Designing a nanobody against a Streptomyces DUF317 domain-containing protein

Target sequence: MALNAAQPGFATTVEALRLRSWKLGAGQPMEVIDQFTDTDFTHIVDDRADVHVSSRDGRFYLGYFPDGRPGGADEDWVTGEGWVIAVTGTADVPGYRMAFGTDTPAEIVAAVVARIMATSRPL

Starting nanobody, numbered sequentially along the chain: EVQLVESGGGLVQAGGSLRLFCAASGFTPSNGLAAWLRQAPGKRREWVALIFGSDFTLYADSVKDRFTISRDNAKNTVSLQMNSLKPEDTAIYFCARQDENGDYLWGQGTQVTVSS

Co-folded model of the target and the binder:
Amino acid sequence: MALNAAQPGFATTVEALRLRSWKLGAGQPMEVIDQFTDTDFTHIVDDRADVHVSSRDGRFYLGYFPDGRPGGADEDWVTGEGWVIAVTGTADVPGYRMAFGTDTPAEIVAAVVARIMATSRPL
Amino acid sequence: EVQLVESGGGLVQAGGSLRLFCAASGFTPSNGLAAWLRQAPGKRREWVALIFGSDFTLYADSVKDRFTISRDNAKNTVSLQMNSLKPEDTAIYFCARQDENGDYLWGQGTQVTVSS
């Protein structure tokens, strides 16, 4: 399938795919953690700097584990869980949970958290 | 006055089991976060297990499949069942519980010693 330089759009499409810059780097965890004010959320921070955020209404949990869960493999670059998020269910509807590796960019985790918060009901 | 009291620690041989209890007085039972943390000699205090909501639990990888956290709101207790204990599980174990205001209370700790 040969294309020449005279076809509009093809070089732009191929160039766009080659120029794509995927976000990398763990970034700043405070982009996530700062979303949780003390009004509606509480925090435990242990001596490893592992952070556990819970909502006062018992519905939302976020864990941040900068070195992965305690006792995890130090050289497991892909499978280490650096973030855990859970939303509890009701009697009629199950909750959900998700996890992200330690190298997941904090700004991506922050966007997920912001979307979850946007689905919460106003009180 | 609200107090947390841990109990159930002691000396056990490797491969054995212990059950820790965290009892509260003056504390209204809730579905807030409750956690067990431990501090081994010369080590930092680290979380081990937590329970949140009705049945969300999370474990440190070092204890997954060996420890089970549970909550009994009727008895106002949080427990940690520890099976297949190893010498590296030797530590002072602390209970932390979120009260009805969302603030955390801490116990004084209970010693667990696992001999080889």
């Amino acid at each position: 399938m040969a294309l020449n330089a005279a076809q509009p759009g093809f070089a732009t499409t191929v160039e766009a795919l080659r120029l794509r810059s995927w976000k990398l780097g763990a970034g700043q965890p405070m982009e996530v953690i700062d979303q949780f004010t003390d009004t509606d959320f509480t925090h435990i921070v242990d001596d490893r700097a592992d952070v556990h955020v819970s909502s006062r209404d018992g519905r939302f949990y976020l864990g941040y584990f900068p070195d992965g869960r305690p006792g995890g493999a130090d050289e497991d670059w892909v499978t280490g869980e650096g973030w855990v998020i859970a939303v509890t269910g009701t009697a009629d509807v199950p909750g959900y949970r998700m996890a992200f590796g330690t190298d997941t960019p904090a700004e991506i985790v922050a966007a997920v958290v912001a979307r979850i918060m946007a689905t919460s009901r106003p009180l | 006055e609200v107090q947390l009291v841990e109990s159930g620690g002691g000396l056990v041989q490797a491969g054995g089991s212990l059950r820790l209890f965290c009892a509260a007085s003056g504390f209204t039972p809730s579905n807030g976060l409750a956690a067990w943390l431990r501090q081994a000699p010369g080590k930092r205090r680290e979380w081990v297990a937590l329970i949140f909501g009705s049945d969300f639990t999370l474990y440190a990888d070092s204890v997954k499949d060996r420890f089970t956290i549970s909550r009994d709101n009727a008895k106002n207790t949080v427990s940690l069942q520890m099976n297949s204990l190893k010498p590296e599980d030797t530590a002072i174990y602390f209970c932390a519980r979120q009260d009805e205001n969302g603030d955390y209370l801490w116990g004084q700790g209970t010693q667990v010693t696992v001999s080889s």

All structures and binding outcomes here are computed predictions, and none comes from an experiment.

Round 1. Would the Leu58Tyr variant hurt the binder's grip on the target? Result: Yes, predicted binding is far weaker. In the binder's CDR2, Leu58 rests against target Tyr61, Phe65, Arg69 and Val84. With tyrosine, no reliable complex emerges, suggesting that a large ring with a polar tip fits this mostly hydrophobic patch poorly.

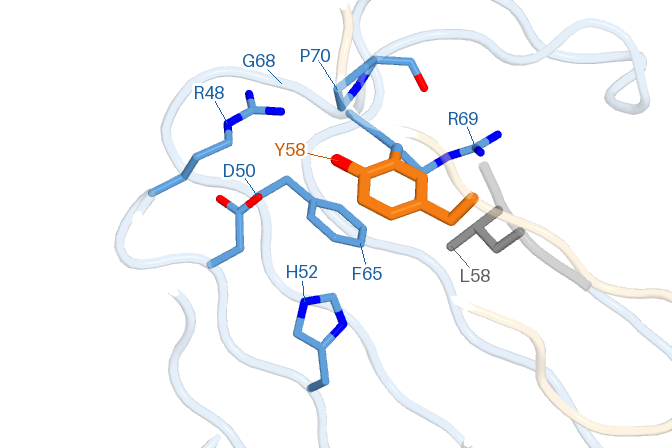
Leu58Tyr near target His52, Phe65, Arg69 and Pro70, with the old side chain gray, the new one orange and target residues blue. These views use one predicted model apiece and draw its polar contacts as dashes; some don't hold up in repeat predictions, and the text doesn't count them.

Round 2. Is the Gly53Ser variant likely to gain or lose affinity? Result: It is likely to lose a great deal. Gly53, in CDR2, only grazes target Gly58 and Thr88, yet serine leaves the binding position uncertain. Such light contacts explain little; the loop may need a backbone shape that glycine adopts most easily.

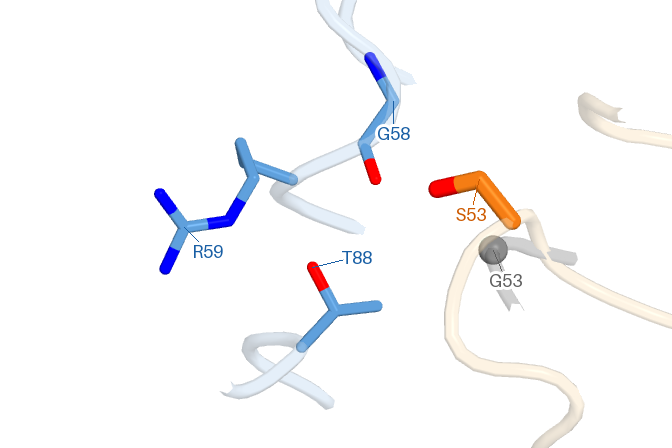
Gly53Ser laid onto the earlier design's pose, near target Gly58, Arg59 and Thr88.

Round 3. How would binding shift if the binder took on Phe52Tyr+Phe56Trp+Gly102Arg? Result: It would likely weaken sharply. Both CDR2 phenylalanines lie against target Tyr61, while Gly102 in CDR3 brushes target Thr42 and Arg56. The variant has no dependable docking arrangement. Larger rings could crowd the interface, and arginine could repel target Arg56, but the effects cannot be separated.

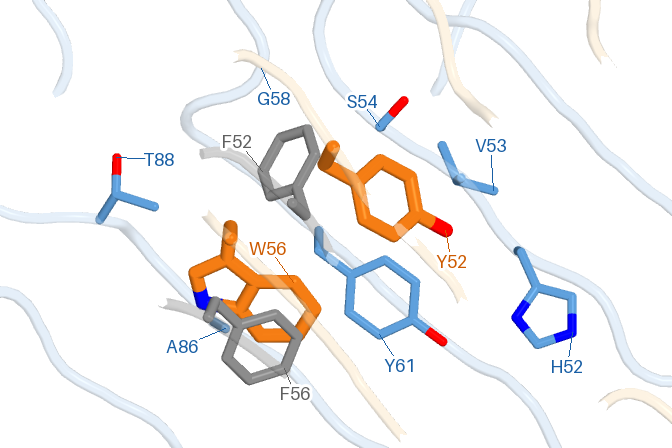
Phe52Tyr+Phe56Trp among target Ser54, Tyr61, Ala86 and Thr88.

Round 4. Does Phe56Leu weaken the interaction? Result: Yes, the modelled interaction weakens. Leucine keeps Phe56's contacts with target Tyr61 and Arg97 but trades Ala86 for Val84, and the binder shifts. Its framework Trp47 loses a hydrogen bond to target Asp50, and its Glu46 leaves target Arg48 and approaches the like-charged Asp47. The flat ring may help hold the whole binder in register.

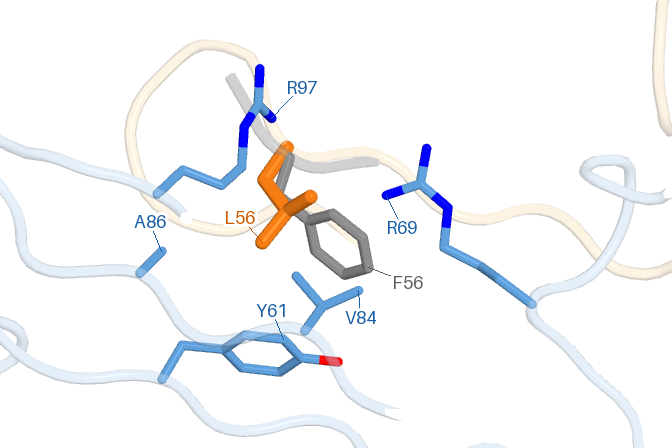
Phe56Leu with the old binder laid onto the new pose, near target Tyr61, Val84, Ala86 and Arg97.

Round 5. Would the Phe52Ile variant hurt the binder's grip? Result: No, it is predicted to improve it. Phe52 spreads across target Ser54, Gly58, Arg59, Phe60, Tyr61 and Thr88. Isoleucine keeps only Tyr61 and Thr88, while binder Asp103 in CDR3 gains a salt bridge with target Arg56. A compact hydrophobic side chain may let the loops settle more comfortably despite touching less. Phe52Ile is carried forward in the best design so far.

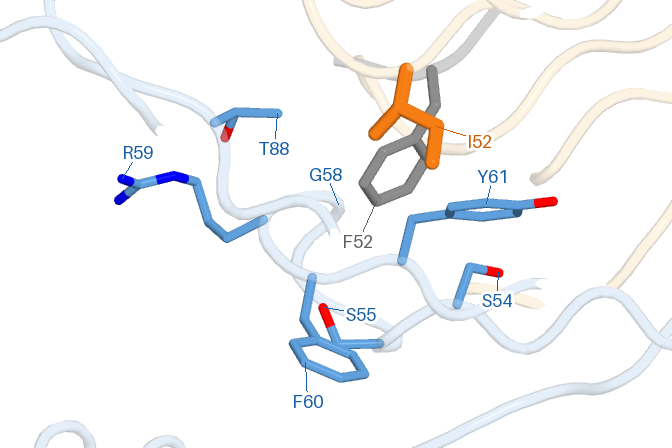
Phe52Ile beside target Ser54, Gly58, Phe60, Tyr61 and Thr88.

Round 6. Is the Leu50Phe variant likely to gain or lose affinity? Result: It is likely to lose heavily. Leu50, in CDR2, meets His52 and Tyr61 on the target's strands. Phenylalanine could in principle suit these aromatic partners, but no convincing complex forms. Among its present neighbors, the ring may lack room.

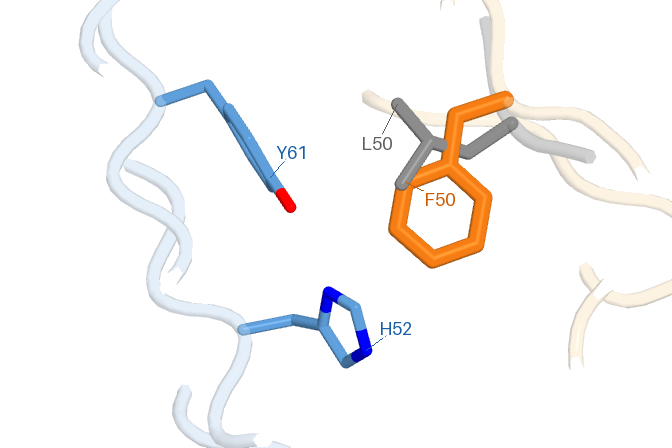
Leu50Phe beside target His52 and Tyr61.

Round 7. How would binding shift with Pro29Ser+Leu50Phe+Glu100Asp? Result: It would probably be much weaker than for the best design so far. Neither Pro29 in CDR1 nor Glu100 in CDR3 touches the target consistently, and the placement is again unresolved. Leu50Phe alone could account for this, and the added replacements do not rescue it.

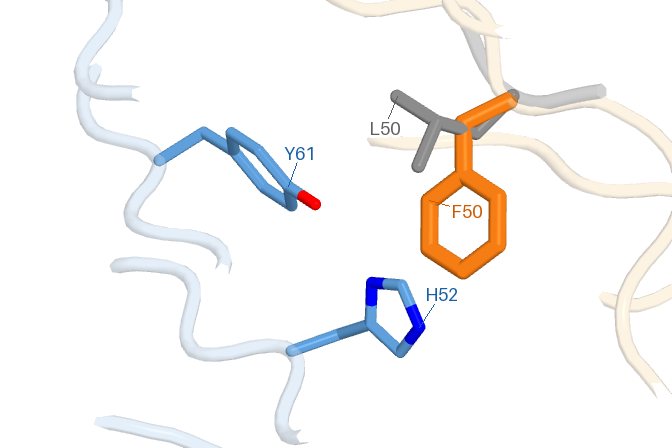
The Leu50Phe replacement of this variant, with target His52 and Tyr61.

Round 8. Does Gly32Leu+Gly53Asn+Asp103Trp weaken the interaction? Result: Yes, a large weakening is predicted. Gly32 in CDR1 skims target Gly58, Gly53 skims target Thr88, and Asp103 pairs with target Arg56. The variant cannot be placed reliably. It gives up two flexible glycines and the charge needed for that salt bridge, so no single cause stands out.

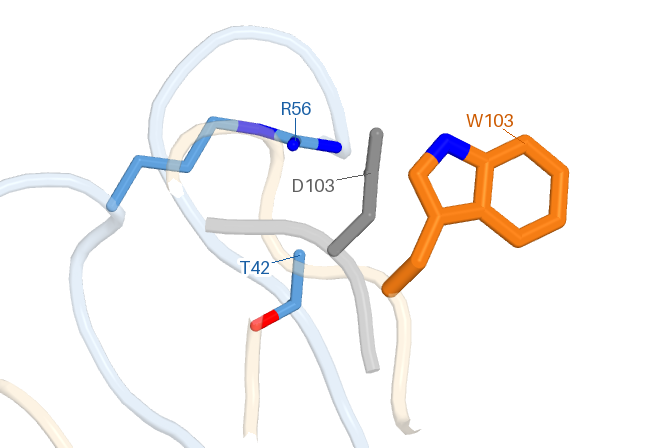
Asp103Trp laid onto the earlier design's pose, near target Thr42 and Arg56.

Round 9. Would the Ile52Phe+Leu58Phe+Asn101Ser variant hurt the binder's grip? Result: Yes, it is expected to hurt it badly. The variant restores the less favored ring at 52, puts another in Leu58's patch, and changes CDR3's Asn101, whose backbone hydrogen-bonds to target Arg56. No trustworthy complex results. Crowding at 58 would agree with round 1, though it is not isolated here.

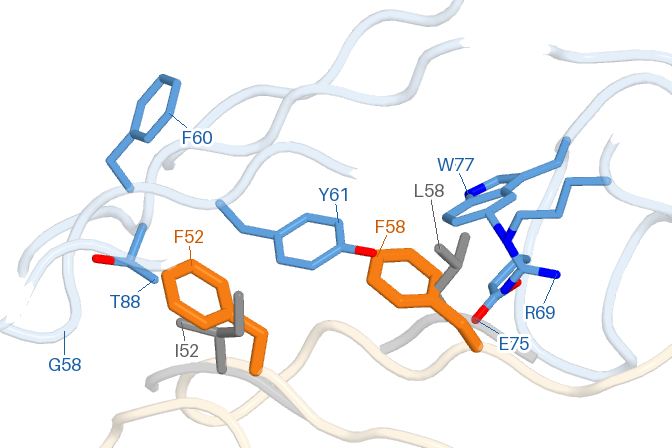
Leu58Phe+Ile52Phe near target Phe60, Tyr61, Arg69 and Thr88.

Round 10. Is the Asn31Asp variant likely to gain or lose affinity? Result: Likely neither; affinity probably holds. Either residue at this CDR1 position only brushes target Gly58, so the added charge seems to have little to attract or repel. The replacement is not kept.

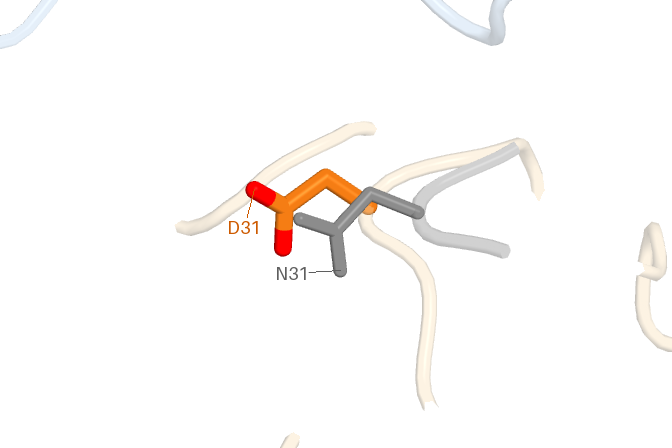
Asn31Asp, with no target residue close enough to be drawn.

Round 11. How would binding shift with Tyr104Phe? Result: It would probably not shift. In CDR3, Tyr104 lies against target Thr42 and Ile44 and hydrogen-bonds to target Ser54. Phenylalanine preserves the packing but drops the bond, which therefore appears dispensable. Tyrosine stays.

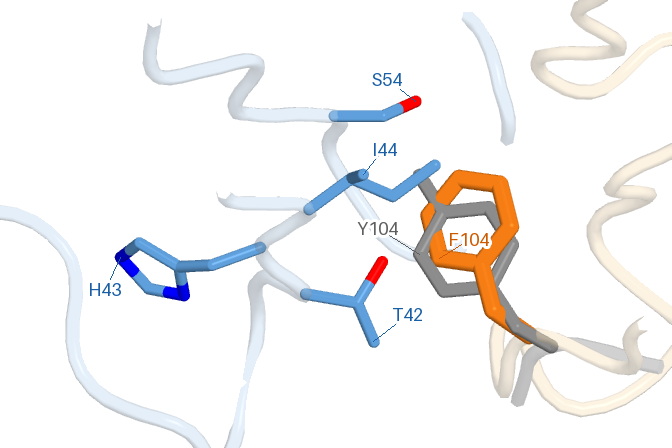
Tyr104Phe beside target Thr42, Ile44 and Ser54.

Round 12. Does Tyr104Val weaken the interaction? Result: No, the predicted interaction is essentially unaffected. Valine retains only target Ile44. Binder Leu33 now also reaches Ile44, binder Gln98 packs against target Thr42, and binder Ile52 trades target Thr88 for Gly58. The Asp103 salt bridge disappears, so it too seems dispensable, perhaps offset by the new contacts. The best design so far is unchanged.

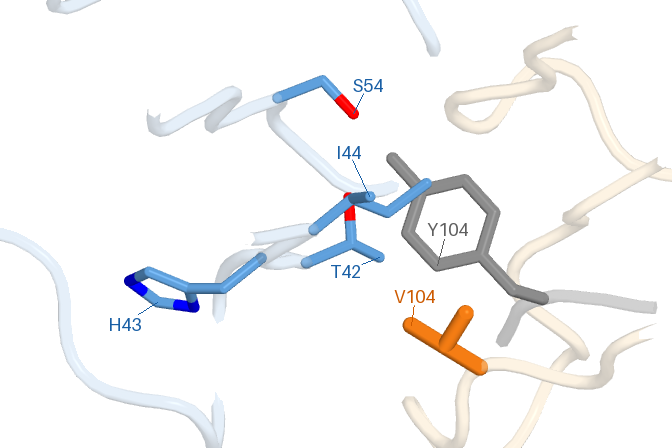
Tyr104Val beside target Thr42, Ile44 and Ser54.

Round 13. Would the Leu58Gln variant hurt the binder's grip? Result: Yes, predicted binding falls steeply, and the binder finds no clear seat. Glutamine is close to leucine in size but brings a polar amide against target Tyr61, Phe65 and Val84. Together with the rings tried earlier, this suggests that position 58 needs both modest bulk and hydrophobicity.

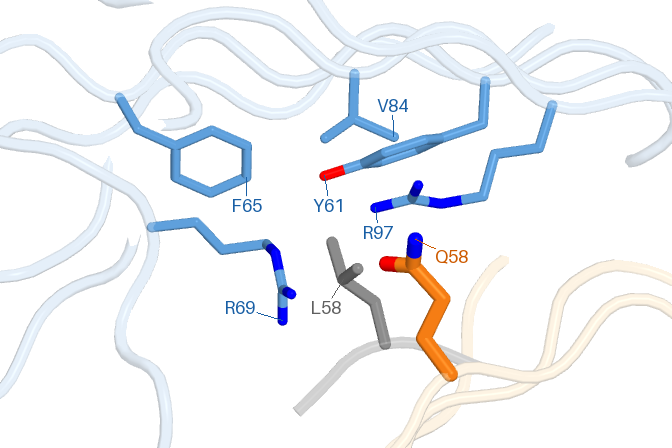
Leu58Gln among target Tyr61, Phe65, Arg69 and Val84.

Round 14. Is the Gly53Leu variant likely to gain or lose affinity? Result: It is likely to lose affinity. Leucine turns a faint contact with target Thr88 into real packing, without benefit. Since the smaller serine was also unfavorable, backbone freedom is a more plausible explanation than bulk alone.

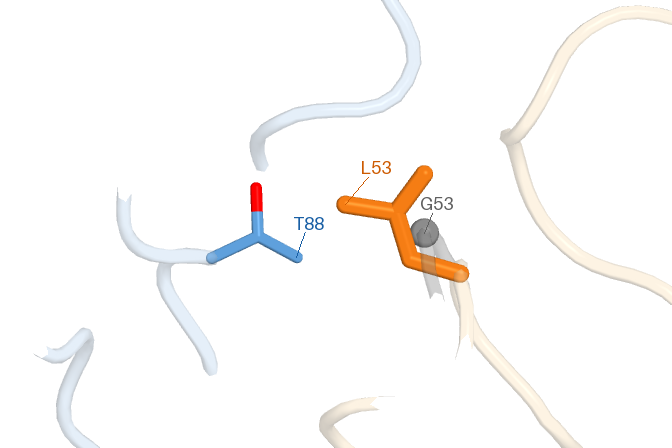
Gly53Leu beside target Thr88.

Round 15. How would binding shift with Tyr59Trp? Result: It would likely weaken. The backbone of Tyr59, in CDR2, hydrogen-bonds to target Arg69. Tryptophan reduces this to a glancing contact, and a new hydrogen bond from binder Trp47 to target His52 does not make up for it. The larger ring may nudge the backbone out of position.

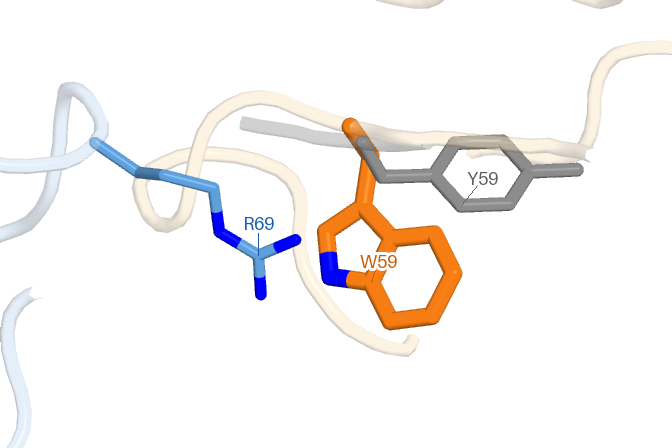
Tyr59Trp beside target Arg69.

Round 16. Does Leu33Thr+Leu50Phe+Tyr59Gln weaken the interaction? Result: No, the modelled interaction tightens. In CDR1, Leu33 lay against target Ser54 and Tyr61, whereas threonine only skims Ser54 and Gly58. Phe50 keeps target His52 and Tyr61 and adds Ile44, while Gln59 preserves the backbone bond to target Arg69. Binder Phe56 leaves target Tyr61 and gains Gly95 and Tyr96, and binder Ile52 and Leu58 release target Thr88 and Val84, respectively. Shrinking residue 33 may make room for the ring that was unfavorable in rounds 6 and 7, but no variant isolates this. All three replacements are kept.

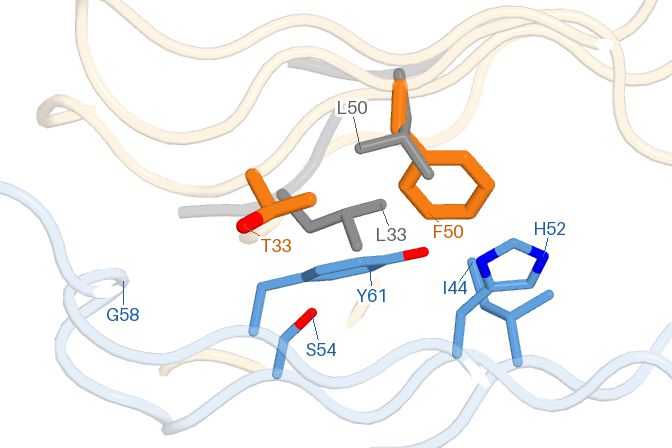
Leu50Phe+Leu33Thr among target Ile44, His52, Ser54, Gly58 and Tyr61.

The best design overall carries Leu33Thr+Leu50Phe+Phe52Ile+Tyr59Gln. Its interface is modelled with confidence, and it is predicted to bind far better than the starting nanobody.

Final sequence: EVQLVESGGGLVQAGGSLRLFCAASGFTPSNGTAAWLRQAPGKRREWVAFIIGSDFTLQADSVKDRFTISRDNAKNTVSLQMNSLKPEDTAIYFCARQDENGDYLWGQGTQVTVSS

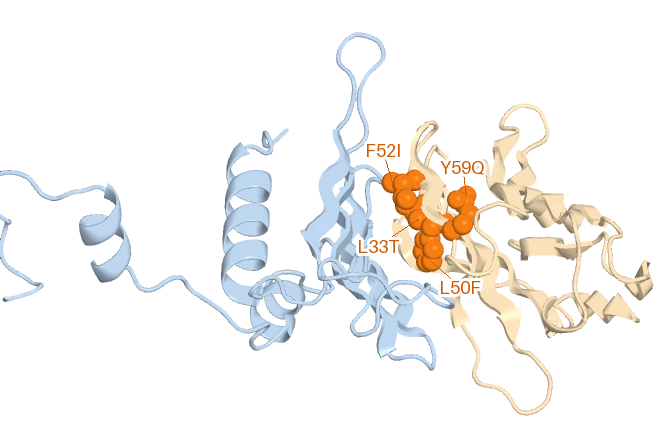
The whole final complex, with the target pale blue, the binder pale orange and side chains that differ from the start as orange spheres.

For this target, the predictions favor hydrophobic CDR2 side chains fitted closely around target Tyr61. That means compact isoleucine at binder position 52, leucine at 58, and phenylalanine rather than leucine at 56, where it ends up against target Ala86, Thr88, Gly95 and Tyr96. Phenylalanine at 50 is favored only in the company of Thr33 and Gln59. Position 53 does best as glycine, and 59 with a residue that preserves its backbone bond to target Arg69.

The modelled framework also carries the interface, although it goes unvaried. Binder Trp47 meets target Asp46, Asp50, His52 and Phe65, and binder residues 60 to 62 hold the target loop around Pro70. CDR3 adds polar contacts with target Thr42 and Arg56, and its position 104 accepts tyrosine, phenylalanine or valine against target Ile44.

The predictions argue against rings or polar groups at binder position 58, side chains at 53, tryptophan at 59, and enlarging 50 without adjusting the residues around it.